Side-chain replacements in a minibinder for a CarD-like/TRCF domain protein

The target is a CarD-like/TRCF RNAP-interacting domain-containing protein from Gemmatimonadaceae.

Target sequence: MVPFGPVTLTPLSTITVDGRDVRVTLHTAHDGIEFVGRLFFAESGWSNSGIPDRANFPGRSIDDVLGLVRDLQPEELAQRYRRANAEKRRYHGLRQITLEVLAKVRYMNQVGVSMRTGLLDAEAAHQEMELTEAQMLELVVQMKHLAGVEN

Starting binder sequence: MSREERRRKLNRLLKKLKKISAALIAFFVPDDDVFDTFEDLLGDDFDDFVDDLDDFDFNNGDDDDDDDKKAELFRLIEEVLREIIKLLMQ

The predicted pose of the binder on its target:
Amino acid sequence: MVPFGPVTLTPLSTITVDGRDVRVTLHTAHDGIEFVGRLFFAESGWSNSGIPDRANFPGRSIDDVLGLVRDLQPEELAQRYRRANAEKRRYHGLRQITLEVLAKVRYMNQVGVSMRTGLLDAEAAHQEMELTEAQMLELVVQMKHLAGVEN
Amino acid sequence: MSREERRRKLNRLLKKLKKISAALIAFFVPDDDVFDTFEDLLGDDFDDFVDDLDDFDFNNGDDDDDDDKKAELFRLIEEVLREIIKLLMQ
């Protein structure tokens, strides 16, 4: 959803989660229908607003949205941060494994080209391709694990 | 198979692999960020992907069949990857 107007940033609190200080900020913008707020979590030393919570907080005004979130207890904010952080870690992990699988496909193609042009012995090339195939299949297993899909 | 025919088939399979992987990753990204996720993963292929979006049935995502949809995406990844491996080992 693309906001219509400016984003208002409202600092809410700093909470401690698992030994880390986490700044909590409310971002509120009008989406063309209503104001929508979203919590953002930034660890100490980060220069940005951090990672977003999944939940939205709608209201008729910035103050109405603020009213919905200002009574959230530190324990609830910590739980929301842990969820957002876990989702971010899953996303980055899945993205990195996908990129690694793609890189191994490209490498396997390079081995194939080298074999066909006589730069690499055919037995050595097939051995390397088999090793690379096994590595790619293991990466898919890791993707399934990270995504929460049983093998 | 000619060298050029092999390259075209490999490129088509790589595009398919990228699209399926992007669809899988979209389950873990807030709806507002899904477009940026596709752009990051697809890179130069993004413009082609945007043109093909009418062919995608984006998941409405609110029920128990999300696990079934993820499993199907993994089946497709494995199928495409096996085709790529077969092509490259010829």

All structures and changes in binding described here are computed predictions, and none has been checked by experiment.

The first round puts tyrosine in place of the binder's Leu88, which lies on helix 4 against the target's Met108 and Asn109. The replacement is expected to reduce affinity, so leucine stays. No reliable bound arrangement emerges for the variant; a long, rigid ring may be hard to fit where the smaller leucine sits.

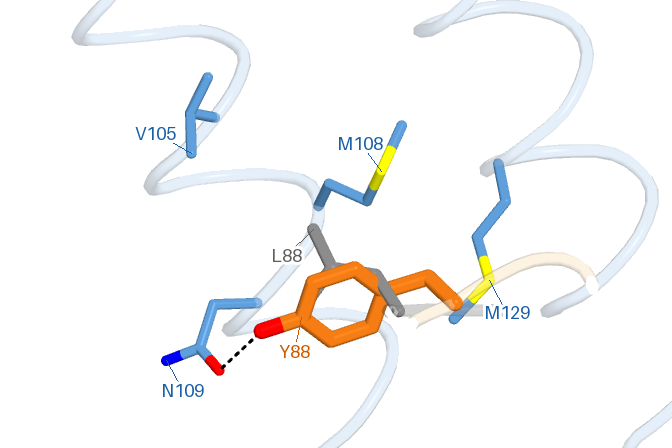
Tyrosine in place of Leu88, with the old side chain gray, the new one orange and the target's Val105, Met108, Asn109 and Met129 blue. Only one of the repeated predictions is pictured each time, with dashes for its possible hydrogen bonds; only those that persist from model to model count as bonds in the text.

The second round tries valine in place of Glu78, a helix 4 residue that rests on the target's Val140 and forms a salt bridge with its Lys144. Predicted affinity is essentially unchanged, and the starting design is retained. Valine only grazes Val140 and cannot pair with the lysine. Either the bridge is worth little, or small shifts elsewhere, including a new hydrogen bond from the binder's Thr37 to the target's Tyr91, offset its loss.

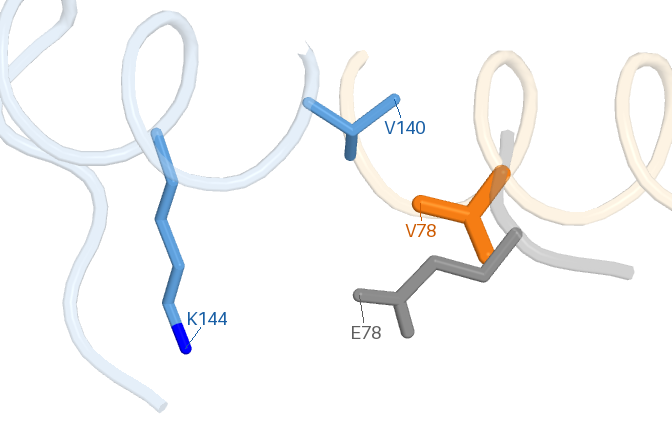
Valine in place of Glu78, beside the target's Val140 and Lys144.

On helix 1, the binder's Leu10 lies against the target's Asn109, and round three substitutes glutamine. This is expected to leave affinity about the same, and it is not adopted. Glutamine makes only glancing contact with Asn109, which suggests that a polar side chain of similar size can stand in for leucine.

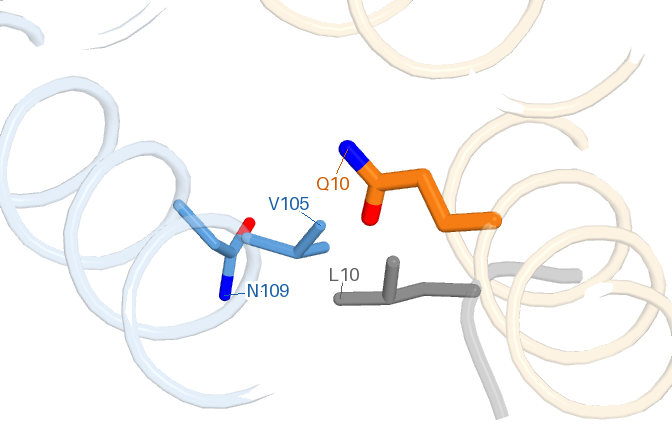
Glutamine in place of Leu10, near the target's Val105 and Asn109.

Round four returns to the binder's Glu78, the partner of the target's Val140 and Lys144, with arginine. Here the expectation is reduced affinity, and glutamate remains. The complex cannot be modelled with confidence. Since neutral valine is tolerated, the likely trouble is a positive charge next to Lys144, more than the missing salt bridge.

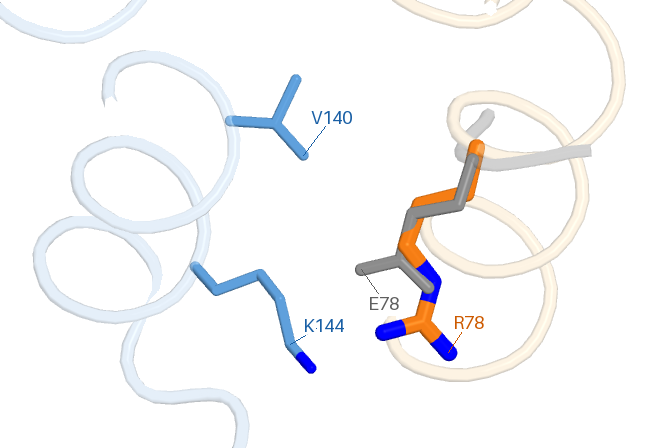
Arginine in place of Glu78, beside the target's Val140 and Lys144.

Round five has glutamate in place of Asp32, which forms a salt bridge from the binder's helix 2 to Arg38 on a target strand. The replacement is expected to enhance affinity, and this variant becomes the best design so far. The bridge persists, and the extra methylene group may let the carboxylate reach the arginine with less strain.

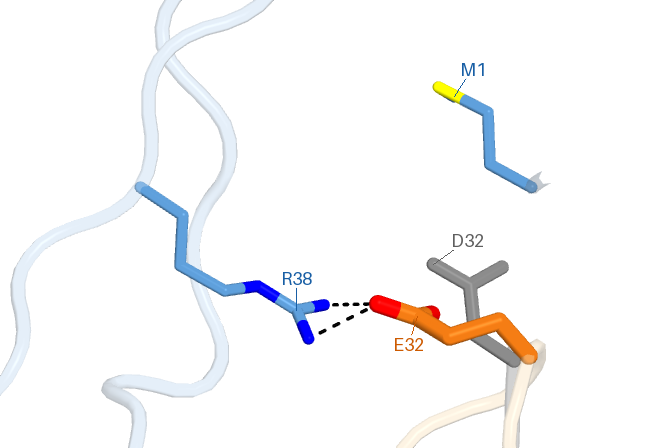
Glutamate in place of Asp32, with the target's Met1 and Arg38.

In that design, Lys70 on helix 4 leans against Val149 in a target loop. Round six puts phenylalanine there, a replacement expected to reduce affinity and therefore dropped. The ring still meets Val149, while at the far end of the helix the binder's Met89 loses contact with the target's Met108. A stiff ring perhaps suits this edge of the interface less well than a flexible, charged chain.

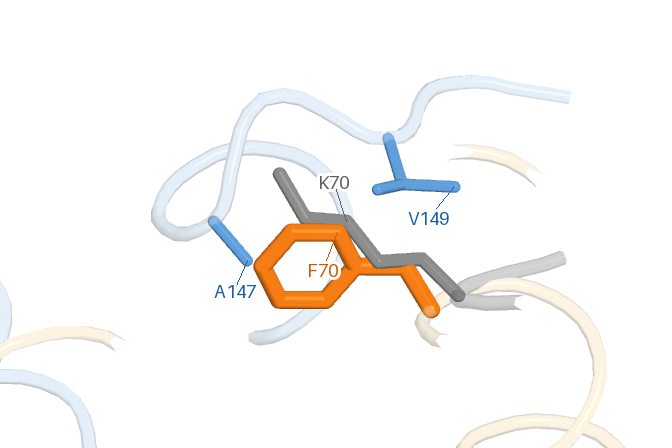
Phenylalanine in place of Lys70, near the target's Ala147 and Val149.

Round seven places tryptophan at the binder's Phe74, a helix 4 residue nestled among the target's Met143, Lys144, Ala147 and Val149. Affinity is expected to be greatly reduced, so phenylalanine is kept. The variant has no dependable docked structure. The site probably fits a single ring closely and lacks room for the larger indole.

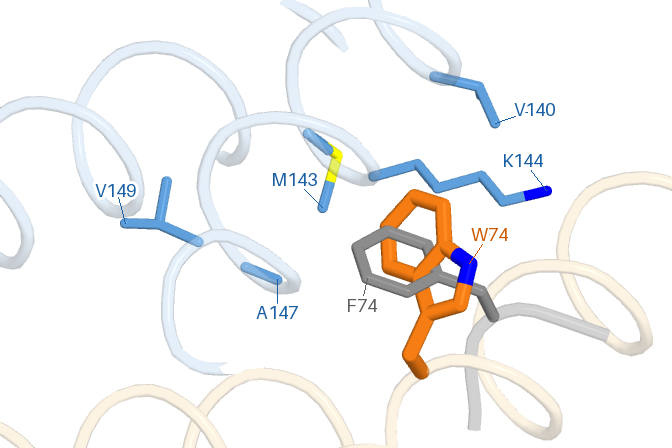
Tryptophan in place of Phe74, among the target's Val140, Met143, Lys144, Ala147 and Val149.

The binder's Phe28, at the end of helix 1, touches the target's Arg90, Tyr91, Leu94 and Ala147. Round eight puts isoleucine in its place. This is expected to reduce affinity and is set aside. Isoleucine holds on to Leu94 and Ala147 but loses Arg90 and Tyr91, so a nonpolar side chain without the ring's reach seems insufficient.

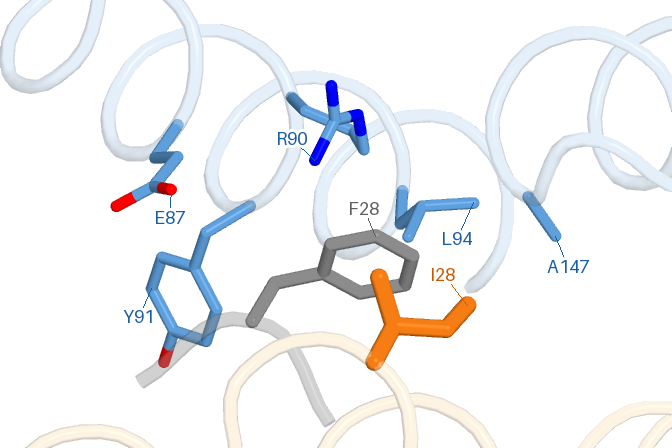
Isoleucine in place of Phe28, with the target's Glu87, Arg90, Tyr91, Leu94 and Ala147.

Round nine tests tryptophan in place of the binder's Lys70, the neighbor of the target's Val149. A large reduction in affinity is expected, and lysine stays. No trustworthy complex is obtained. Together with the phenylalanine result, this suggests that aromatic bulk is unwelcome here, and more so as the ring system grows.

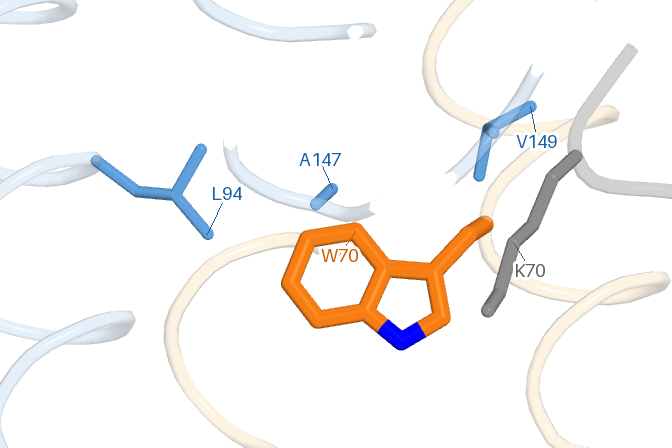
Tryptophan in place of Lys70, near the target's Leu94, Ala147 and Val149.

In round ten, alanine takes the place of Leu41, which extends from the binder's helix 2 to the target's Arg95. The replacement is expected to reduce affinity sharply and is discarded. The binder's placement becomes uncertain. Cutting the side chain to a methyl group may leave a gap at the interface or loosen the binder's own helical packing.

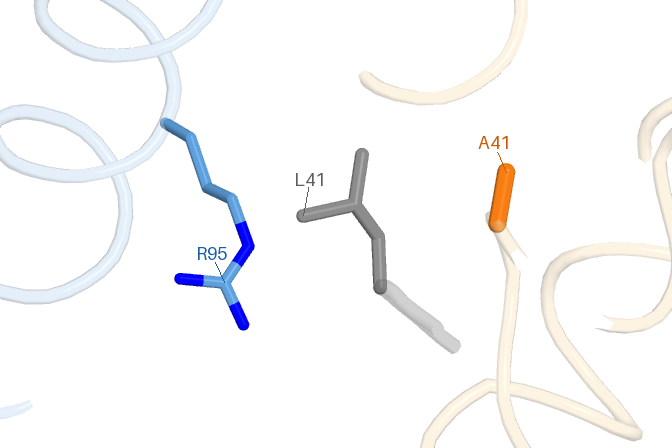
Alanine in place of Leu41, with the variant laid onto the earlier design's pose beside the target's Arg95.

Round eleven brings histidine in place of the binder's Phe28, whose ring contacts the target's Arg90, Tyr91, Leu94 and Ala147. Reduced affinity is the expected result, so the best design so far stands. Histidine keeps Arg90, Leu94 and Ala147 but, like isoleucine, loses Tyr91. The site appears to want both the size and the nonpolar face of a phenyl ring.

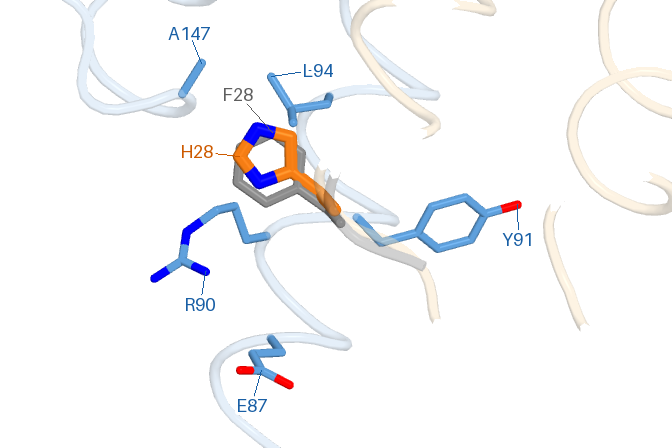
Histidine in place of Phe28, with the target's Glu87, Arg90, Tyr91, Leu94 and Ala147.

Round twelve puts alanine in place of the binder's Leu10, next to the target's Asn109. It is expected to reduce affinity and goes no further. Alanine makes no lasting contact, and the binder's Arg6, Leu14 and Met89 lose their contacts with the target's Arg116, Val105 and Met108, respectively. As glutamine is tolerated, side-chain size probably matters more here than hydrophobicity.

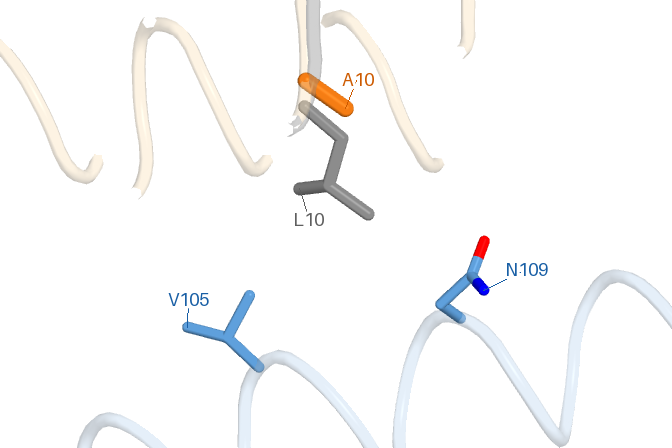
Alanine in place of Leu10, near the target's Val105 and Asn109.

Early in helix 1, the binder's Arg6 lies against the target's Arg116, bringing like charges together. Round thirteen substitutes glutamine. No appreciable change in affinity is expected, and arginine is retained. Glutamine has no steady partner, while the binder's Arg3 now sits near Arg116, so one repulsion may simply have been traded for another.

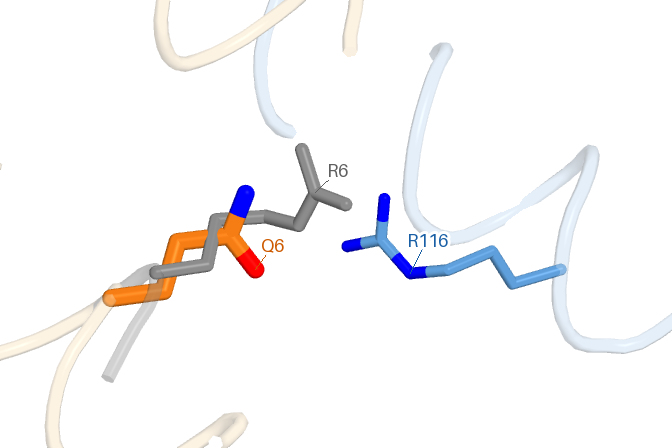
Glutamine in place of Arg6, near the target's Arg116.

Round fourteen tries arginine in place of the binder's Leu41, against the target's Arg95. The replacement is expected to reduce affinity, and leucine remains. The new arginine scarcely reaches Arg95, and salt bridges from the binder's Glu32 and Asp40 to the target's Arg38 and Arg95, respectively, disappear. Added positive charge likely unsettles the way this acidic helix meets a basic surface.

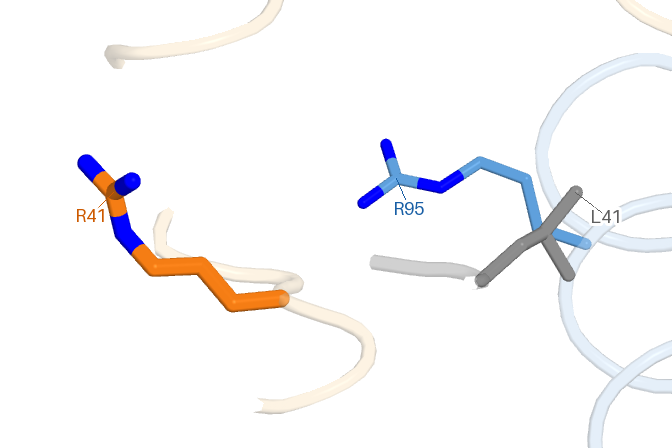
Arginine in place of Leu41, with the old binder laid onto the new pose beside the target's Arg95.

Round fifteen uses isoleucine in place of the same Leu41, still in contact with the target's Arg95. Enhanced affinity is expected, and the replacement joins Glu32 in the best design so far. Isoleucine lightly touches the target's Arg95, Thr98 and Leu99. It keeps the nonpolar bulk that alanine and arginine lack, and its earlier branch may fit this surface better, although such faint contacts explain the gain only partly.

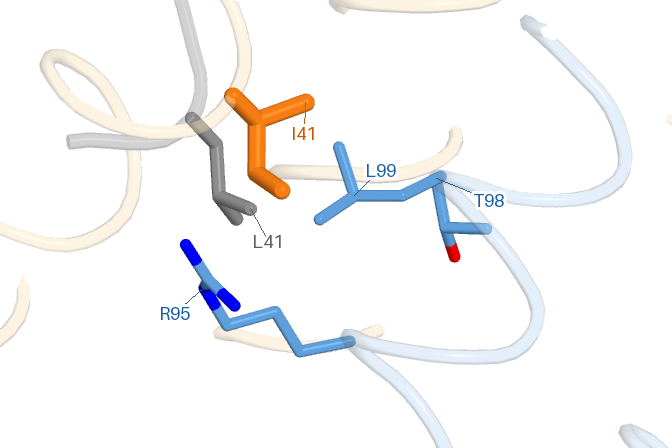
Isoleucine in place of Leu41, with the target's Arg95, Thr98 and Leu99.

The binder's Ser21, midway along helix 1, just brushes the target's Thr98. Round sixteen puts tyrosine in its place. This is expected to reduce affinity severely, and serine is kept. No convincing binding mode is found. The helices probably run too close together for a ring, showing that a light contact need not mean spare room.

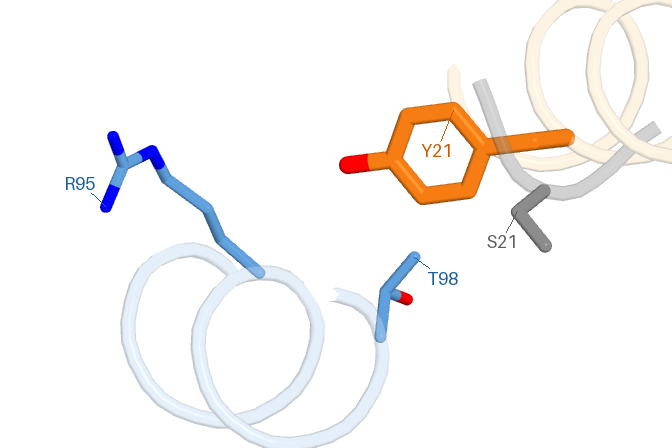
Tyrosine in place of Ser21, with the variant laid onto the earlier design's pose beside the target's Arg95 and Thr98.

Round seventeen has leucine in place of Ile25, which sits on the binder's helix 1 against the target's Tyr91, Leu94 and Thr98. The replacement is expected to enhance affinity and is carried forward. Leucine keeps Leu94 and Thr98 and exchanges Tyr91 for Arg95. The target's Tyr91 gains contact with the binder's Pro30 and a hydrogen bond with its Thr37. The binder's Asp33 forms a salt bridge with the target's Lys88, while the Glu32 bridge to Arg38 is lost. The altered branching seems to let the nearby loop and helix 2 settle differently around Tyr91.

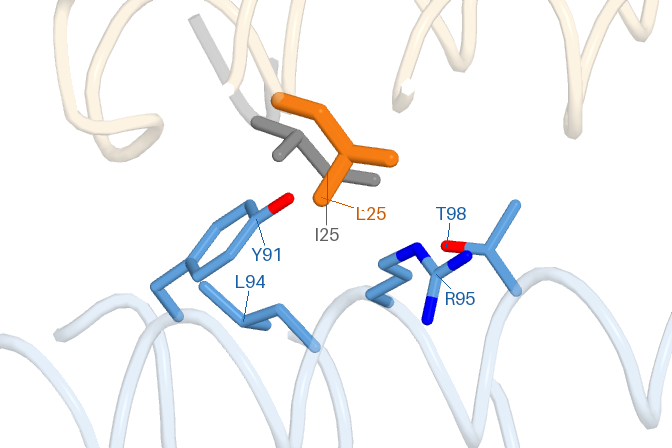
Leucine in place of Ile25, with the target's Tyr91, Leu94, Arg95 and Thr98.

This variant is the best overall, combining glutamate in place of Asp32, isoleucine in place of Leu41 and leucine in place of Ile25. Its interface is modelled with confidence, and it is expected to have greatly enhanced affinity over the starting design.

Final binder sequence: MSREERRRKLNRLLKKLKKISAALLAFFVPDEDVFDTFEDILGDDFDDFVDDLDDFDFNNGDDDDDDDKKAELFRLIEEVLREIIKLLMQ

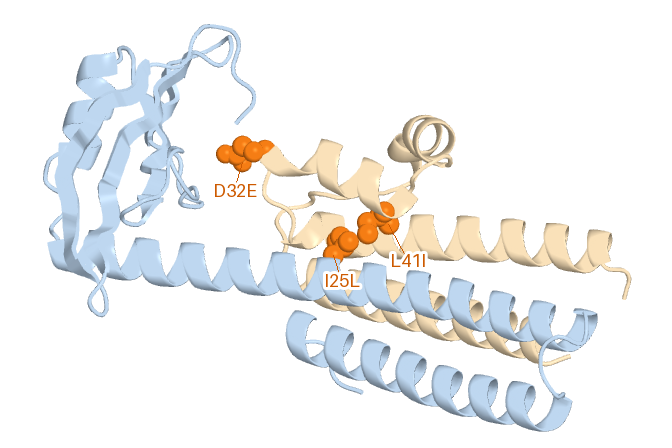
The whole final complex, with the target pale blue, the binder pale orange and the side chains that differ from the start as orange spheres.

For this target, the predictions favor closely fitted nonpolar side chains along its helices. On the binder, that means leucine at 25 against the target's Leu94, Arg95 and Thr98, isoleucine at 41 against Thr98 and Leu99, and leucine at 88 against Met108 and Asn109. They favor phenylalanine at 28, spanning the target's Arg90, Tyr91, Leu94 and Ala147, and at 74, between Met143 and Val149. The binder's Leu17, Leu81, Ile84, Ile85 and Met89 extend the modelled contact surface but were not varied. Binder position 10 appears to need moderate size, position 21 a small residue, and position 70 does better with lysine than with a ring.

Around this core, the models place the binder's acidic Asp33, Asp40 and Glu78 opposite the target's Lys88, Arg95 and Lys144, although valine also serves at 78. Glutamate is favored at 32, even though its bridge is absent from the final model. The predictions argue against new or larger rings at binder positions 21, 70, 74 and 88, positive charge at 41 and 78, isoleucine or histidine at 28, and trimming 10 or 41 to alanine.